Substitutions in a minibinder against an IS200-like transposase domain

The target was a transposase IS200-like domain-containing protein from Pseudomonadota, possibly a single domain of the full protein.

Target sequence: MPRRPRVLLSEYPLHIVQRGINREPCFFAEEDYHCYLHWLEEAAQSCGCAIHAYVLMTNHVHLLLTPSESGTPARLMQSLGRRYVQYVNRF

The starting binder, of 67 residues: QKLKFKEPSFEEALDELEQLLAAARRRGDRPIEEAIKEMIADLRREKAEYGDDDRVVANANGYAEQQ

This is the structural model for those sequences.
């Protein structure tokens, strides 16, 4: 088993950037931003991360967050991503 | 923590981040200060690259609202 496949930094801020696939938009209408933020808020609470700032652009997202000592930012991003993709593909 | 949708211009979003940066400096929170600087730098570089993306949604007040 390799030593620590990643560095887990609790109580230290993370700047996360996510892009749309193939430079395609992440957001298509104003409602999409509201849904994303709603799930971001829920996921941050569930995964123990404090959100300091966010910038949602049409084709990518910047997040600034700090995980608590028990926080799981990777799980946050997975949960948020899954819920938002389901929303976008809802039909 | 409550996140609010706000659709400022790109320059208004940068102004909000600059205000958050100033608040982090006043509190002596160097890790947050450096992270905000990096975000601002990335956004300016992306603006130059993507140019025509007018739809920006930002809320830089999250840090201040937690205090």
């Amino acid at each position: 088993m390799p030593r620590r496949p990643r560095v887990l930094l609790s109580e230290y801020p993370l700047h996360i950037v996510q892009r749309g696939i193939n430079r395609e938009p992440c957001f298509f209408a104003e409602e999409d931003y509201h849904c994303y933020l709603h799930w971001l808020e829920e996921a941050a609470q569930s995964c123990g991360c404090a959100i300091h700032a966010y910038v949602l652009m049409t084709n990518h997202v910047h997040l600034l967050l700090t995980p608590s000592e028990s926080g799981t930012p990777a799980r946050l991003m997975q949960s948020l991503g899954r819920r938002y993709v389901q929303y976008v593909n809802r039909f | 923590q409550k996140l609010k949708f706000k659709e400022p211009s790109f320059e208004e979003a940068l102004d909000e981040l600059e205000q958050l940066l100033a608040a982090a400096r006043r509190r002596g929170d160097r890790p947050i200060e450096e992270a905000i600087k990096e975000m601002i730098a990335d956004l300016r570089r992306e603006k130059a690259e993507y140019g025509d993306d007018d739809r920006v949604v930002a809320n830089a007040n999250g840090y201040a609202e937690q205090q």

The site spanned a target helix, from Glu30 to Glu41, and a neighbouring sheet bearing His15, Ile51 through Met57, His62 and Leu64. All structures and binding effects described here were computed, not measured.

The first mutant put isoleucine in place of Leu3, tyrosine in place of both Arg55 and Gly62, and valine in place of Tyr63. Leu3 had rested against the target's Leu40, Glu41, Ile51 and Tyr54, Arg55 had bonded by its backbone to Thr58, and the other two had met His52. With these present, the predicted hold loosened. Ile3 found no steady partner and the rest only grazed the target, so the cost may have been shared.

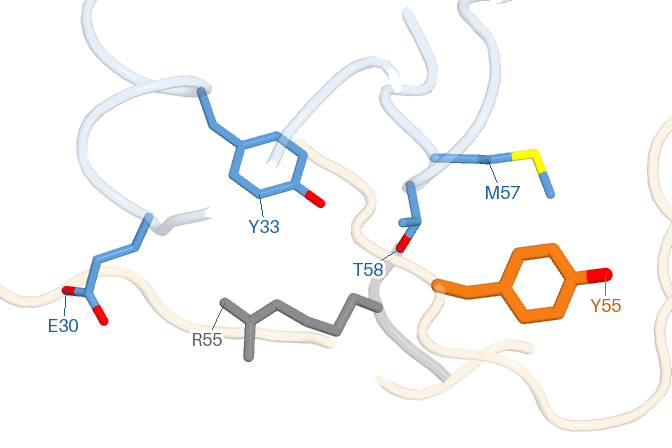
Tyrosine in place of Arg55 near the target's Tyr33, Met57 and Thr58, with the old side chain gray, the new one orange and target residues blue. Only one of the repeated predictions is pictured each time, with dashes for its possible hydrogen bonds; the discussion ignores those that don't recur across predictions.

The next mutant had isoleucine in place of Lys2, phenylalanine for Leu3, tryptophan for Phe5 and lysine for Leu17. Phe5 had lain against the target's Glu30, Tyr33, His34 and Leu37, while Lys2 and Leu17 made only glancing contact. Against the running best, it lost heavily on predicted affinity. It could not be placed reliably, perhaps because the larger rings crowded the target helix.

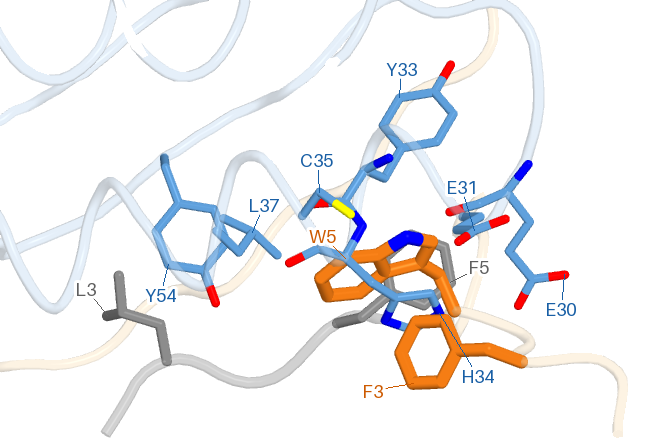
Tryptophan in place of Phe5 and phenylalanine in place of Leu3, beside the target's Tyr33, His34, Leu37 and Tyr54.

Tyrosine in place of Phe5 came with leucine for Pro31, tyrosine for Ala35 and serine for Asp42. The latter three had covered the target's Tyr12, Pro13, His15 and Leu64. Once these were introduced, modelled binding weakened. Tyr35 reached further and Ser42 hydrogen-bonded to the target's His62, but Tyr5 missed Leu37 and the binder's Leu43 left Val55 and His62. The lost packing probably outweighed the gains.

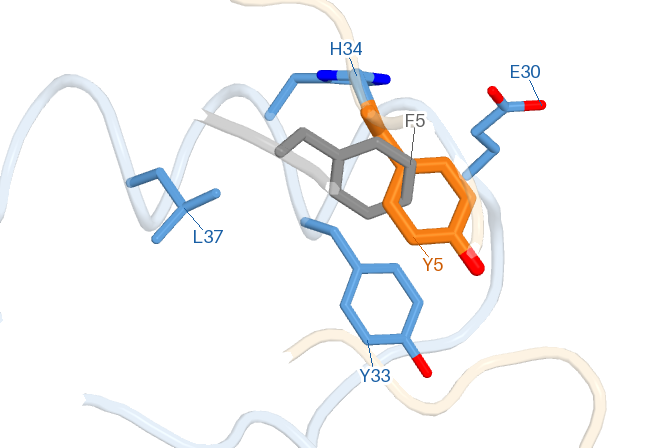
Tyrosine in place of Phe5, with the target's Glu30, Tyr33, His34 and Leu37.

Serine in place of Val56 changed a residue that only brushed the target's Val55, Leu56 and Met57. The computed effect was unfavorable. The binder shifted, and its Leu3 lost the target's Leu40 and Glu41. Valine suits an extended backbone and may have steadied the binder's adjoining strand.

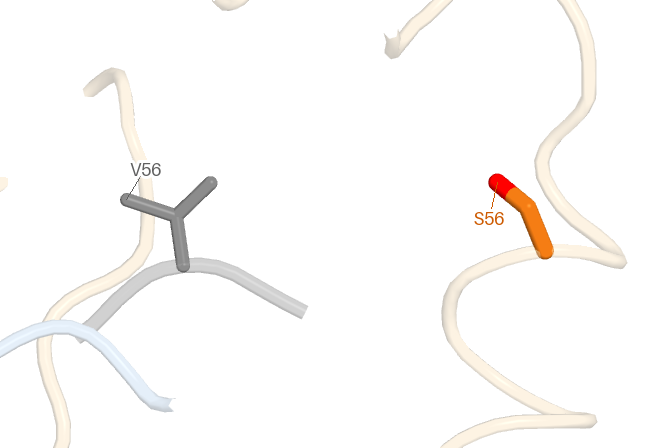
Serine in place of Val56, with no target residue near enough to draw.

Glutamate in place of Lys4 was combined with histidine for Phe5, arginine for Met39 and alanine for Asn59. Lys4 and Asn59 had hydrogen-bonded to the target's Tyr54, and Met39 had sat against His15, His62, Leu63 and Leu64. The predicted verdict was much worse binding. No trustworthy pose emerged; polar groups at the well-packed positions 5 and 39 were plausible, but unseparated, causes.

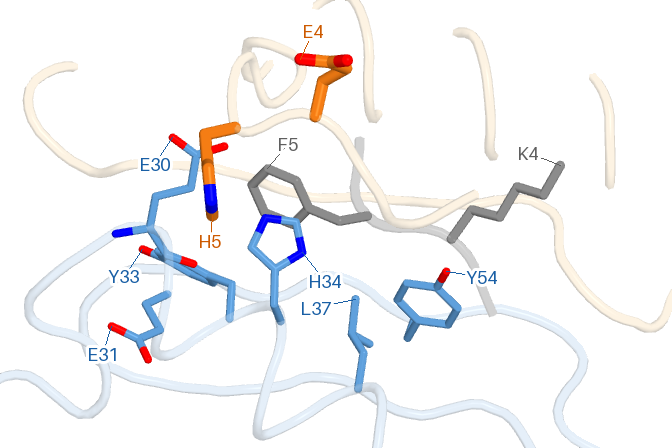
Histidine in place of Phe5 and glutamate in place of Lys4, near the target's Glu30, Tyr33, His34 and Tyr54.

Another mutant had tryptophan in place of Leu3, valine for Phe5, glutamine for Glu38 and leucine for Arg55. Leu3 and Phe5 had covered the target helix, Glu38 had grazed His15, and Arg55 had bonded to Thr58. Following these substitutions, the binder was expected to bind more weakly. Leu55 reached the target's Met57, but Trp3 touched only Leu37 and Tyr54, and Val5, probably too short, made no lasting contact.

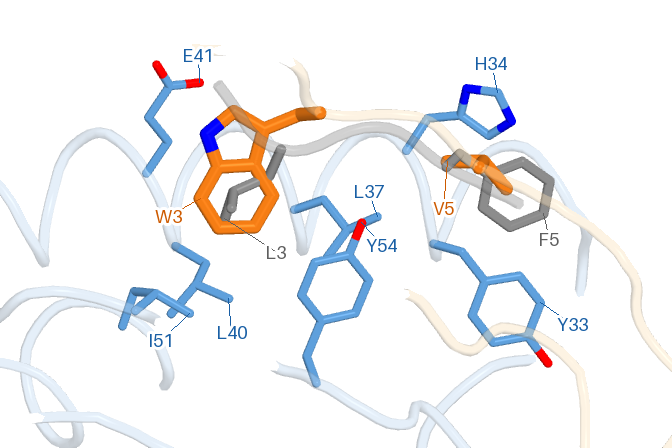
Tryptophan in place of Leu3 and valine in place of Phe5, near the target's Tyr33, Leu37, Leu40 and Tyr54.

Arginine in place of Leu43 altered a side chain lying against the target's Val55 and His62. With it present, the modelled hold loosened sharply. The binder had no dependable placement, most likely because a long, charged residue had entered a largely nonpolar patch.

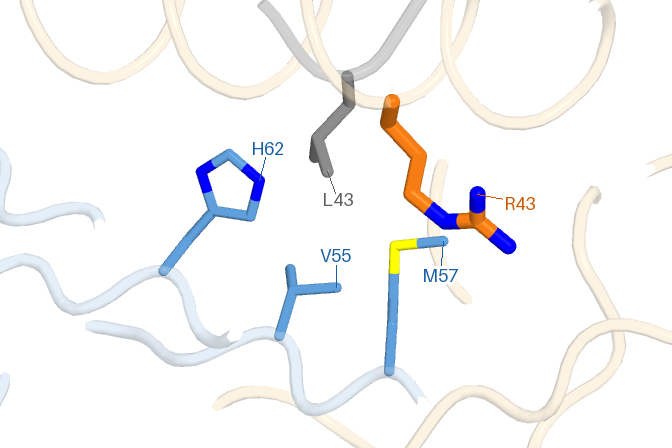
Arginine in place of Leu43, with the target's Val55, Met57 and His62.

Alanine in place of Leu3 accompanied tyrosine for Leu17, threonine for Tyr50 and phenylalanine for Tyr63. Besides Leu3's contacts around the target's Leu40, Leu17 had grazed Ala53 and Val55, Tyr50 had hydrogen-bonded to Arg19, and Tyr63 had touched His52. This mutant fell far behind the running best on predicted affinity. Its pose was uncertain, and shrinking residues 3 and 50 may have removed support at both ends of the site.

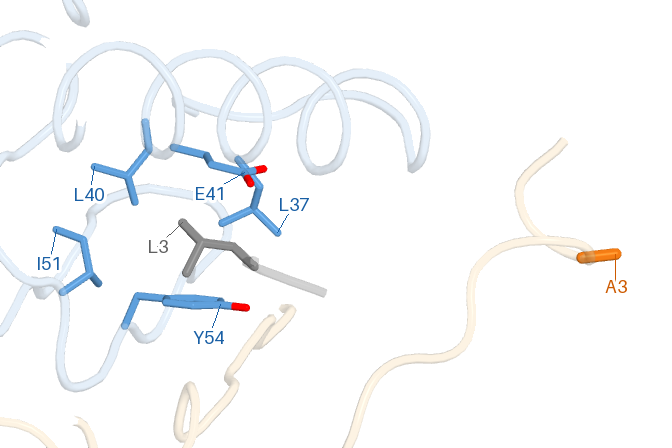
Alanine in place of Leu3, with the target's Leu40, Glu41, Ile51 and Tyr54.

Methionine in place of the binder's Asn59 replaced a residue that hydrogen-bonded to and leaned on the target's Tyr54. When it was introduced, predicted binding improved, and this became the running best. Met59 gave up those bonds and settled against the target's Val55, as did the binder's Leu17, while Leu43 reached Met57. The added nonpolar packing apparently more than paid for the loss.

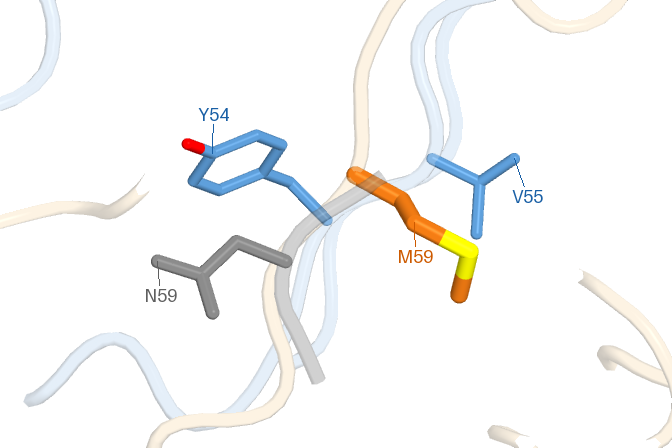
Methionine in place of Asn59, beside the target's Tyr54 and Val55.

On that background, proline in place of Arg55 changed a residue whose backbone hydrogen-bonded to the target's Thr58. The modelled effect was unfavorable. Pro55 merely skimmed the target's Leu56, Met57 and Thr58. Proline has no amide hydrogen and restricts the backbone, which could explain the missing bonds.

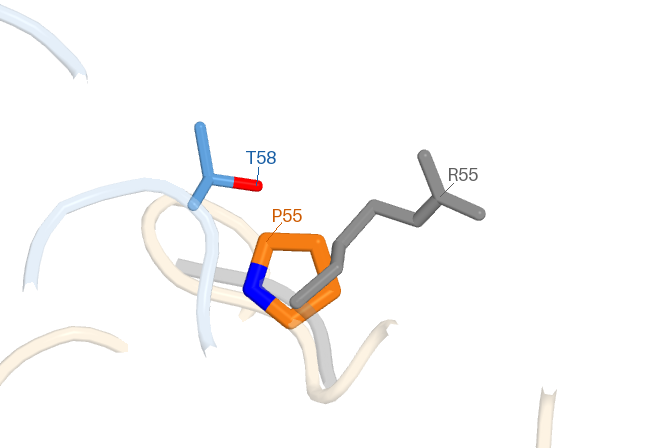
Proline in place of Arg55, near the target's Thr58.

The following mutant had arginine in place of Lys4, histidine for Asp54, asparagine back in place of Met59, and leucine for Tyr63. Lys4 had grazed the target's Tyr54, Asp54 had hydrogen-bonded to its Thr58, Asn59 and His60, Met59 had touched Val55, and Tyr63 His52. The computed verdict was greatly improved binding, making this the running best. Arg4 and the restored asparagine made backbone bonds to the target's Tyr54, Leu3 regained Glu41, and Phe5 regained Glu30 and Leu37. His54 itself hardly touched Thr58, so its own contacts did not explain the gain.

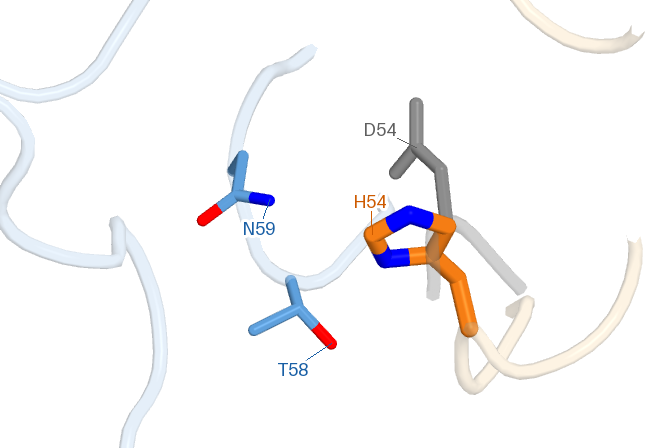
Histidine in place of Asp54, near the target's Thr58 and Asn59.

Lysine in place of Arg4 then reverted a residue bonded through its backbone to the target's Tyr54. Following this, the binder was predicted to bind about as strongly as before, and arginine stayed. Lysine kept the bond, as suits a main-chain contact.

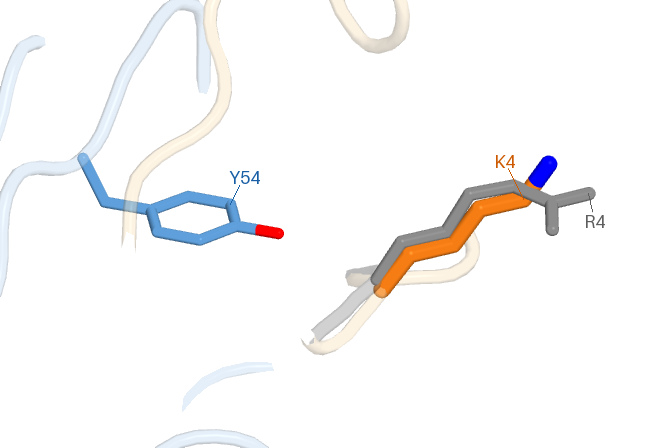
Lysine in place of Arg4, with the target's Tyr54.

Tyrosine in place of Leu63 reverted the residue resting on the target's His52. With it present, the expected hold was about the same, and leucine stayed. Tyrosine covered His52 too, and the binder's Gly62 regained a backbone bond there. These two reversions pointed indirectly to position 54, perhaps together with 59, as the source of the earlier gain.

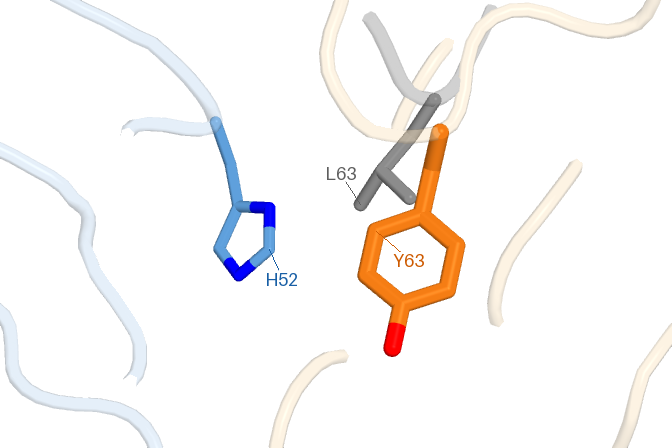
Tyrosine in place of Leu63, with the target's His52.

Valine in place of Ile36 shortened a side chain touching the target's Leu64. It roughly tied with the running best on predicted affinity and was not kept. Val36 scarcely reached Leu64, suggesting that this contact contributed little.

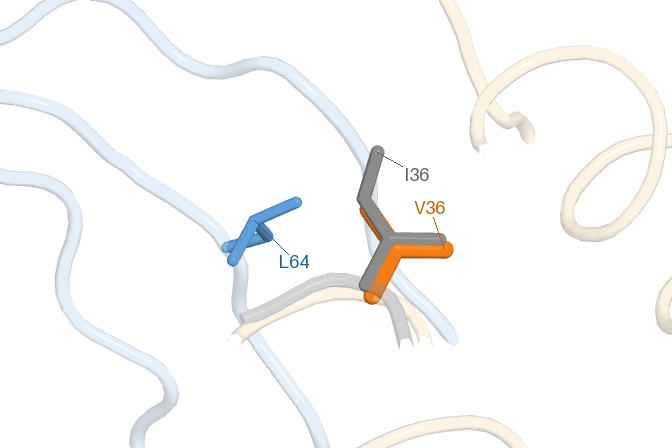
Valine in place of Ile36, with the target's Leu64.

Leucine in place of Phe5 removed the ring spanning the target's Glu30, Tyr33, His34 and Leu37. When it was introduced, computed binding weakened greatly. Leu5 kept only His34 and Leu37, so hydrophobicity seemed insufficient without the ring's breadth.

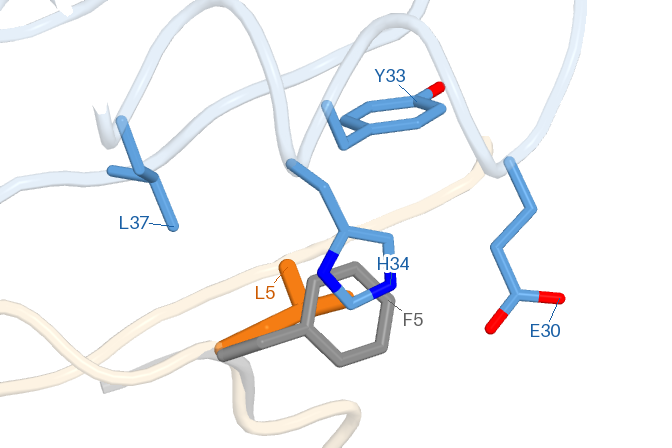
Leucine in place of Phe5, with the target's Glu30, Tyr33, His34 and Leu37.

Valine in place of both Leu17 and Ile32 came with lysine for Ala35 and tyrosine for His54. Ile32 had touched the target's Pro13 and His52, Ala35 had touched Pro13, and the others had been marginal. The predicted effect was strongly unfavorable. Lys35 reached the target's Leu64 and Tyr54 of the binder reached Met57, but Val32 lost His52 and the binder's Arg55 lost a salt bridge to Glu30. No single substitution could be blamed.

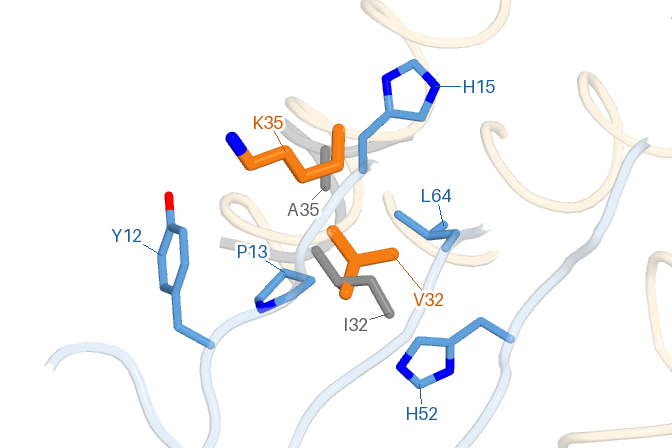
Lysine in place of Ala35 and valine in place of Ile32, near the target's Pro13, His52 and Leu64.

Arginine in place of Leu3 changed the residue nestled among the target's Leu40, Glu41, Ile51 and Tyr54. The modelled verdict was far worse binding. Arg3 made no stable contact, even with Glu41, and the binder's Arg4 lost its bond to Tyr54. This mostly nonpolar spot probably could not accommodate the charge.

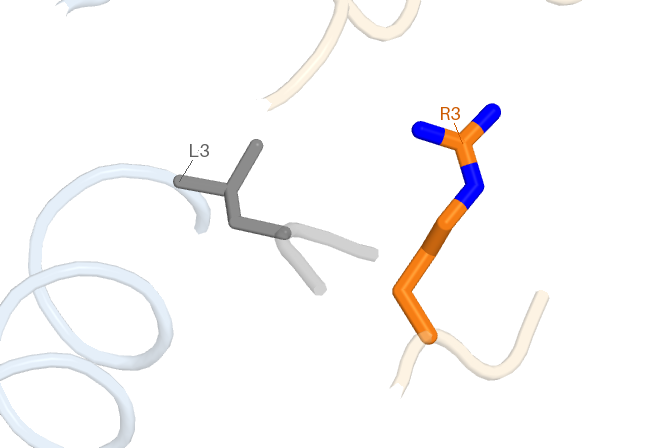
Arginine in place of Leu3, with no target residue near enough to draw.

The best design overall differed from the start by arginine in place of Lys4, histidine in place of Asp54 and leucine in place of Tyr63. It was predicted to bind far better, with a confidently modelled interface.

Final sequence: QKLRFKEPSFEEALDELEQLLAAARRRGDRPIEEAIKEMIADLRREKAEYGDDHRVVANANGLAEQQ

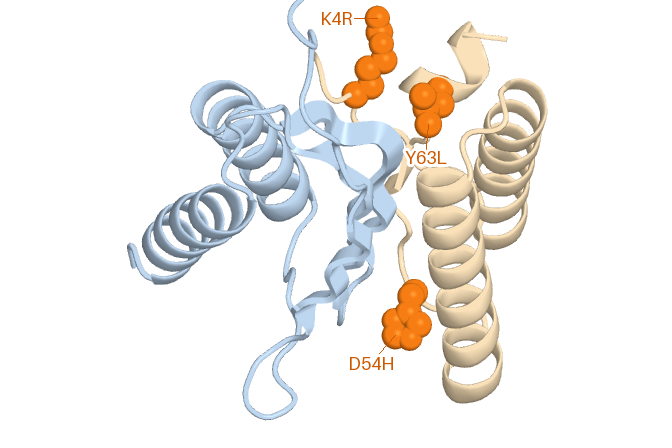
The final complex, with the target pale blue, the binder pale orange and side chains that differ from the start as orange spheres.

Taken together, the predictions favored three hydrophobic anchors on the binder: leucine at 3 against the target's Leu40, Ile51 and Tyr54, phenylalanine at 5 against Tyr33, His34 and Leu37, and leucine at 43 against Val55, Met57 and His62. Around these, the best model had the binder's Val57 and Asn59 pairing with the target's strand at Leu56 and Tyr54, Met39 covering His15, and Glu46 and Arg55 forming salt bridges to Arg19 and Glu30. Histidine was favored over aspartate at binder position 54, though never tested alone, while 4, 36 and 63 tolerated the alternatives tried singly. The predictions argued against arginine at 3 or 43, a smaller aliphatic residue at 5, proline at 55 and serine at 56.